# Fitting a nanobody to a YgjP-like metallopeptidase domain

A surface that mixes acidic side chains, exposed backbone and hydrophobic patches poses an awkward chemical problem. A binder has to cover the greasy parts while replacing the hydrogen bonds that polar groups would otherwise make with water. The site here, on a bacterial YgjP-like metallopeptidase domain-containing protein, was such a surface.

Target sequence: MTEPDRKRAFKDRVHHWSEKLGVDVVWLGVRPMRNKWASCSTNGYLNFSTDLLGLRQELWDYVIVHELLHFFIPNHGKLWKSLMRAHLGEYEAHEIELKKIVHDFALQQSRQR

Starting nanobody: EVQLVESGGGLVQPGRSLTLSCAASGFTVSKRAMGWYRQAPGKQRELVAAIWLVIIKYIDSVRGRFTISRDNAKNSIYLQMNSLRPEDTALYYCARIGRSFDNLDSVTYWGQGTQVTVSS

Here is the predicted structure of the unmutated complex.
């Protein structure tokens, strides 16, 4: 699957989740981002890192649902965790994997001069 | 094509109850964040109660007196208002909320409103 095809598949996945969770996304972008997977404004502008495109769909779903729930839930308390589990099941393994990937990217960037 | 139609407002004495209804068309209420807002004369519109997924939120002044609920078969939301006070007098709006309970700019659709007047 080419990168444009993966980008379209990723955006379709975001739309799937935004519809399922009932969150209105005003703008959706996929672009290079430094040291983060996603960002969201209170105006509903949502951006995801192109680095996600090479990852499997379970990791996409984790990042997407993580960001969309924050439209209504500002922290990672019991409510956020309960909704993450209700929609993704046992998501914690994905969280750990993504943190390792970010750590490895940061090590690579710190060695580039 | 999205419409929100409120009903059930009226004039009541303090301490009495009213039930507001909001019938929605053009979307499924159970799949969206929905709420009731109110605007008293000379004041800014404010959240009263909201429902999203399994979450229910109330402002402090109505907690314990008002109950928001959802009827998926009728594609409607309700606001049961008990122990009404003169300060509850306002135009009450049904709303579909897109992104935040606390920011009026994030409401994507408003109803036309139903008047509630609490007076002796």

All structures and binding effects below were computed, not measured. Numbering is sequential along each chain, without an antibody scheme. A script made each mutant from the best design so far, called the parent sequence.

## R32N/R99L

The binder's R32, in CDR1, formed salt bridges with target E19 and D24. In CDR3, R99 lay against target V26, N43 and F71. Replacing both was predicted to diminish binding greatly. No reliable pose emerged, so contacts could not explain the loss.

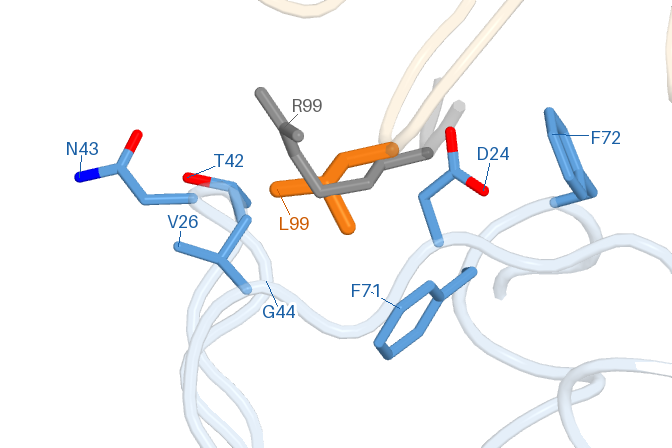
R99L overlaid on the earlier pose near target V26, N43 and F71, with the old side chain gray, the new orange and the target blue. Each close-up shows one of several predicted models, with close polar atoms joined by dashes; only those that persist from model to model count as bonds in the text.

## R99N/T108K

This mutant replaced R99 along with CDR3's T108, which grazed target D24. Predicted affinity rose, making this the parent sequence. N99 kept contact with target F71 and hydrogen-bonded to the D24 backbone. K108 remained peripheral, though its charge may have complemented that acid. Either mutation could have been responsible.

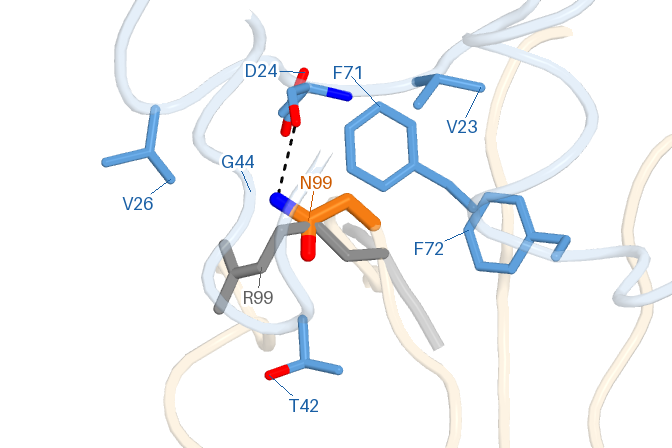
R99N beside target D24 and F71.

## R32K/G98R

R32 still paired with target E19 and D24, while CDR3's G98 bonded to D24 backbone to backbone. The mutations were expected to help, and both were carried forward. K32 paired with E19 alone, R98 kept the backbone bond and leaned on D24, and binder R96 regained a salt bridge to D24. The positive charges may have been better distributed between the acids.

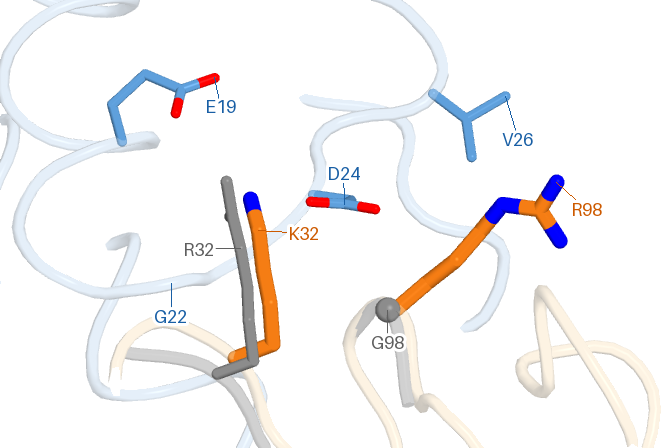
R32K/G98R near target E19 and D24.

## K32R/S100G

K32 paired with target E19, and CDR3's S100 brushed target F71 and F72. With both changed, predicted affinity fell. R32 reached D24 again and G100 bonded to the F71 backbone, but binder R98 and N99 lost hydrogen bonds to the D24 backbone, possibly a poor trade.

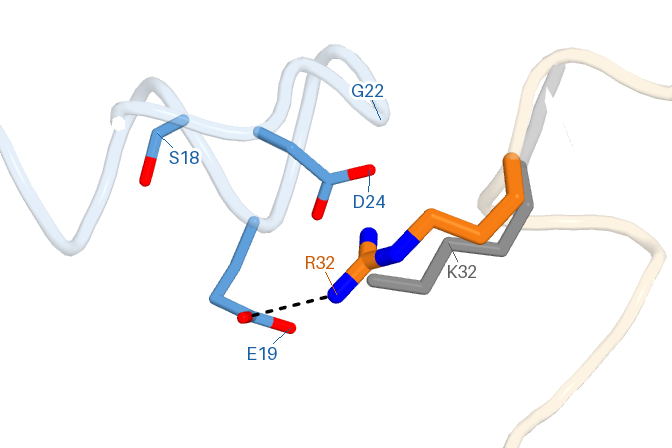
K32R near target E19, G22 and D24.

## N99Y

N99 touched target F71 and bonded to the D24 backbone. Tyrosine was predicted to boost binding and joined the parent sequence. It lay across target V26, N43, G44 and F71 and hydrogen-bonded to the N43 backbone. Neighbouring R98 gained a salt bridge to target D24, which binder R96 lost, and bonds to the D24 and V25 backbone. The ring probably filled this patch better while helping to position R98.

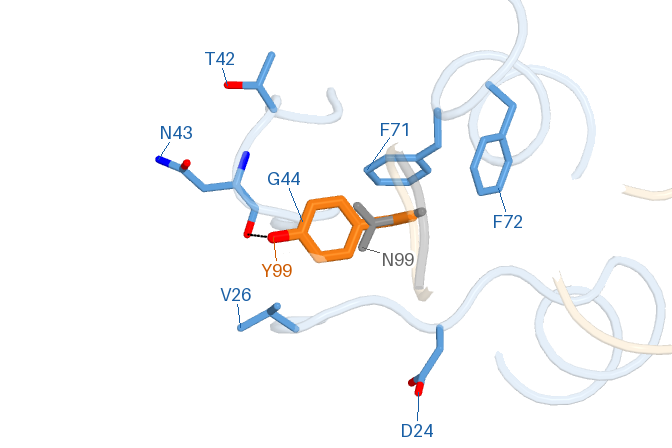
N99Y among target V26, N43, G44 and F71.

## S100L

S100 now only skimmed target F72. Leucine sent predicted affinity sharply down. It contacted F72 and bonded to the F71 backbone, but binder I97 left F72 and R98 lost its bonds to the target's D24 backbone. Accommodating leucine apparently disturbed the rest of the loop.

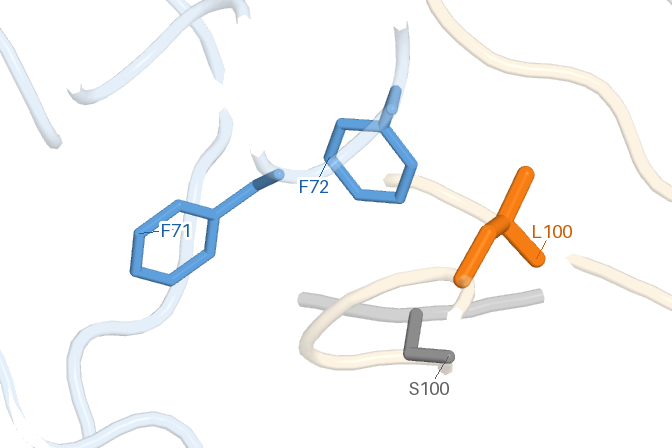
S100L beside target F71 and F72.

## S100Y/F101Q

S100 was mutated together with its CDR3 neighbour F101, which rested on target F72. The pair was expected to hurt badly. Y100 took up contact with F72, Q101 scarcely reached target T42, and binder K32 lost target E19. A ring at position 100 seemingly could not stand in for one at 101, although the effects were not separated.

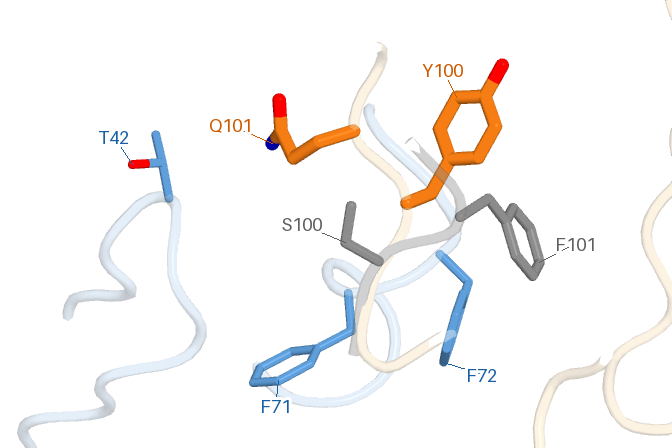
S100Y/F101Q near target T42, F71 and F72.

## R98G/Y99N

R98 engaged target D24, V25 and V26, and Y99 covered the adjoining patch. Returning both to earlier residues lowered predicted affinity. G98 and N99 each bonded to the D24 backbone, but arginine's salt bridge and much of tyrosine's packing were gone, which likely accounted for the decline.

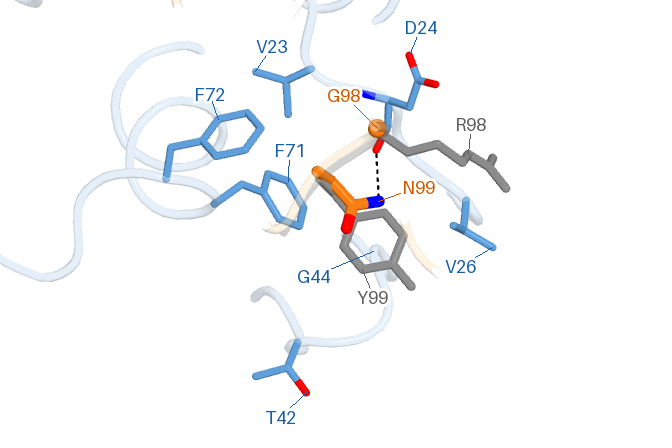
R98G/Y99N near target D24, V26 and F71.

## K32Y/Y99T

K32 paired with target E19, while Y99 spanned target V26, N43, G44 and F71. This combination was predicted to diminish binding substantially. Y32 touched target G22 without a salt bridge, T99 reached only G44 and F71, and binder R98 lost its ion pair with target D24. Lost charge pairing and reduced coverage may both have mattered.

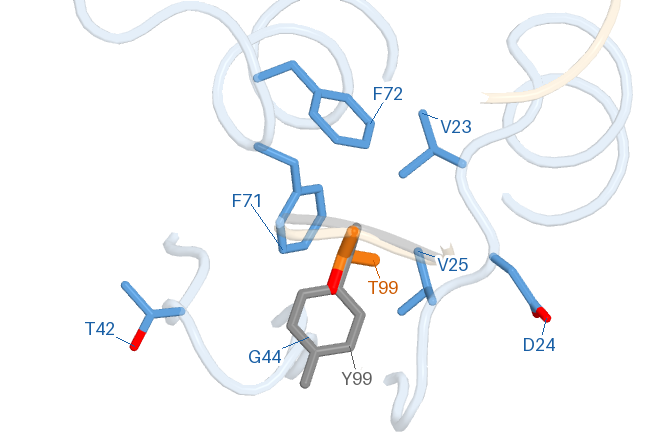
Y99T beside target G44 and F71.

## V54L/Y99N

V54, in CDR2, lightly touched target L79 and L83, and Y99 lay on its patch around target F71. Predicted affinity dropped for this mutant. L54 found no consistent partner, and with N99 present, R98 again lacked its salt bridge to target D24. This fitted the idea that tyrosine supported its neighbour.

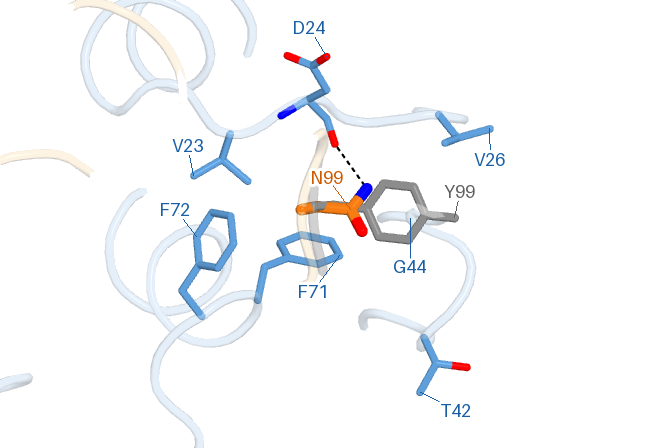
Y99N near target D24, V26 and F71.

## L53V

CDR2's L53 sat against target L83. Shortening it to valine was expected to hurt. V53 hardly reached L83 and no other contacts changed, suggesting that this position needed length as well as hydrophobicity.

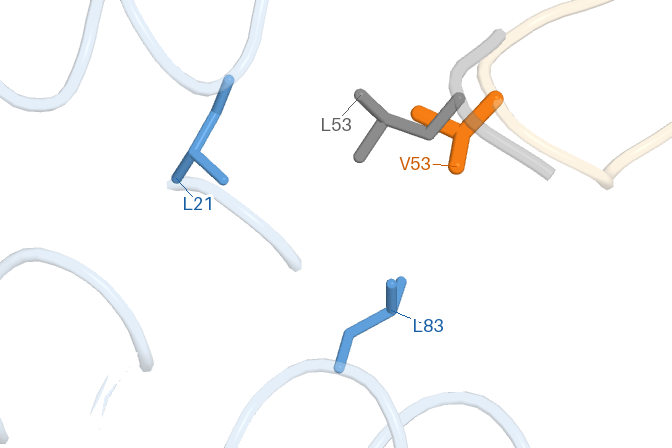
L53V beside target L21 and L83.

## K32F/Y99P

K32 supplied the salt bridge to target E19, and Y99 bonded to the target's N43 backbone. Predicted affinity fell steeply on replacing them. The complex could not be modelled with confidence, so any reason is speculative, but phenylalanine removed a charge and proline may have distorted CDR3.

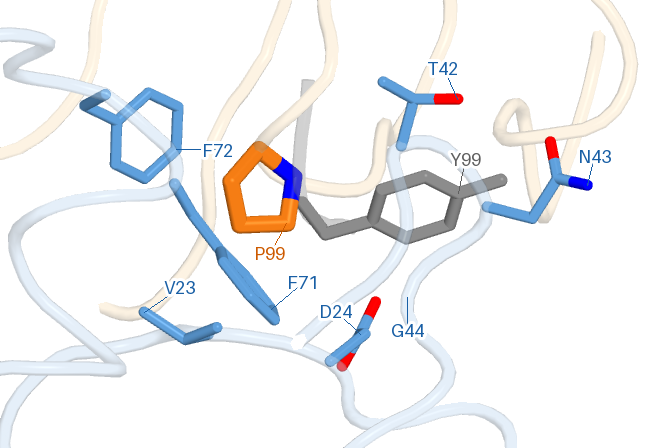
Y99P with target N43, G44 and F71.

## W52F/K108H

CDR2's W52 nestled among target V23, L69, F72 and I73 and hydrogen-bonded to the L21 backbone. K108 by now formed a salt bridge with target D24. The mutations were predicted to diminish binding severely. F52 lost the hydrogen bond and contact with L69 and I73, while H108 lost the salt bridge. Phenylalanine is smaller and lacks tryptophan's ring NH, and histidine is mostly neutral, so both plausibly contributed.

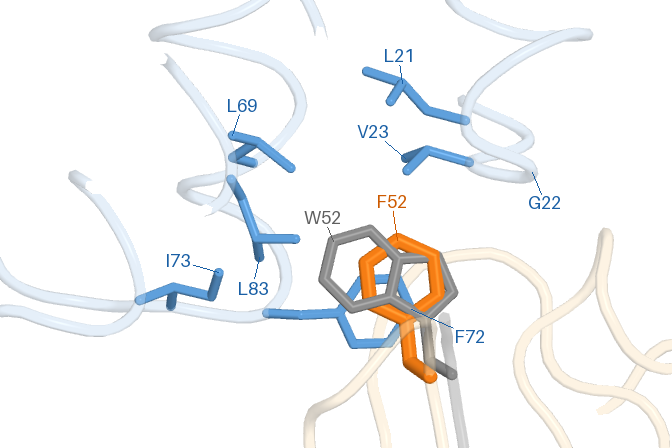
W52F among target L21, V23, L69, F72 and I73.

## W52I/R98G

Here W52, in its hydrophobic cluster, was changed along with R98, which gripped target D24 through V26. The predicted loss of affinity was large. I52 retained only target F72, G98 kept only its backbone bond, and binder L53 and I55 lost target L83 and L79, respectively. Tryptophan may have helped seat the rest of CDR2.

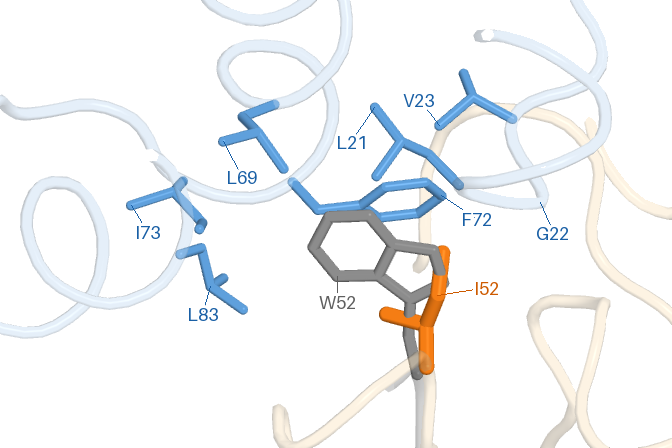
W52I near target L69, F72 and I73.

## R98W

R98 offered target D24 both charge and hydrogen bonds. Tryptophan in its place was expected to hurt considerably. It lay along target D24, V25 and V26 and preserved the backbone-to-backbone bond, but lost arginine's other polar contacts. Packing alone was apparently no substitute.

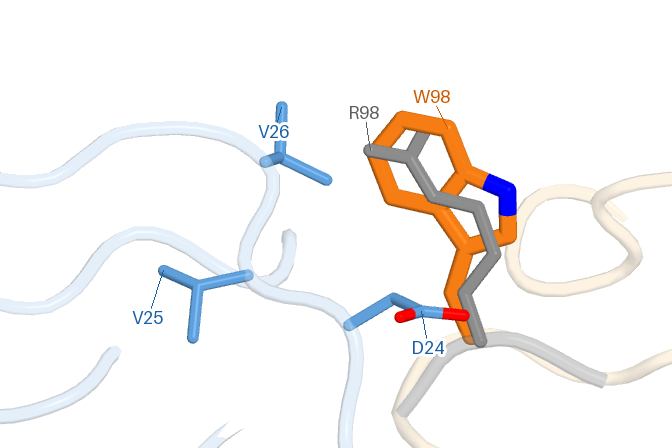
R98W against target D24, V25 and V26.

## Y99R/K108S

Y99 covered target V26, N43, G44 and F71, and K108 paired with target D24. Mutating both cut predicted affinity sharply. R99 kept F71 but turned toward target T42 and the S41 backbone, and S108 could form no salt bridge. The vacated patch and the missing charge at 108 were both plausible causes.

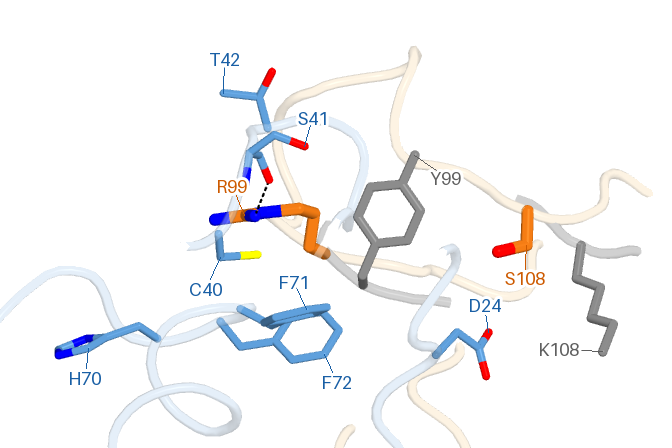
Y99R/K108S near target D24, S41, T42 and F71.

## L53E/R98G

L53 contacted target L83, while R98 held target D24. These mutations were predicted to diminish binding. E53 swapped L83 for a hydrogen bond to target H87. Positions 98 and 108 lost their salt bridges to D24, though binder R96 gained one. The new polar contacts presumably did not repay the losses.

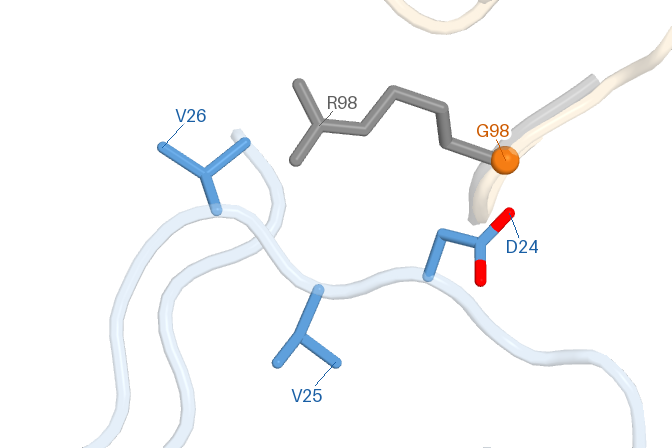
R98G beside target D24, V25 and V26.

## The final design: R32K/G98R/R99Y/T108K

The best design was the parent sequence established by N99Y. Its interface was modelled confidently, and its predicted binding was far better than that of the starting nanobody.

Final sequence: EVQLVESGGGLVQPGRSLTLSCAASGFTVSKKAMGWYRQAPGKQRELVAAIWLVIIKYIDSVRGRFTISRDNAKNSIYLQMNSLRPEDTALYYCARIRYSFDNLDSVKYWGQGTQVTVSS

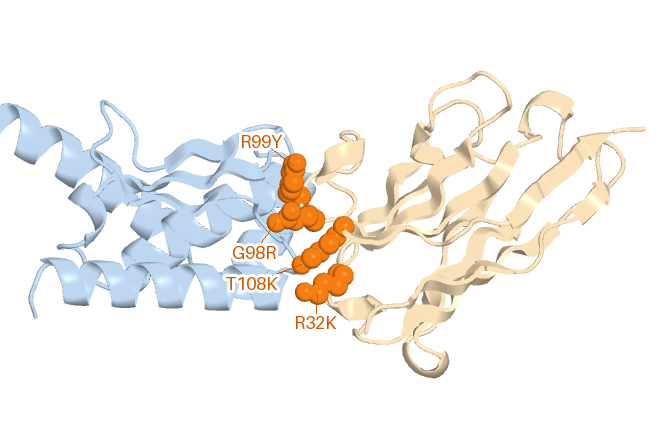
The final complex, with the target pale blue, the binder pale orange and side chains that differ from the start as orange spheres.

## What this target wants

On the hydrophobic side, the predictions favored tryptophan at binder position 52, combining broad packing with a hydrogen bond to target backbone, and leucine at 53 to reach target L83. Binder A33, I97 and F101 gathered around target F72, with I55 on target I73 and L79.

On the polar side, they favored arginine at 98 for target D24 and the nearby backbone, next to tyrosine at 99 for the patch between target V26 and F71. Lysines at 32 and 108 complemented target E19 and D24, although neither was tested alone.

The predictions argued against shrinking binder residues 52, 53 or 99, or removing the charge at 98. They also favored leaving S100 alone: every mutant that changed it gained a backbone bond to target F71, yet lost contacts elsewhere and fell in predicted affinity.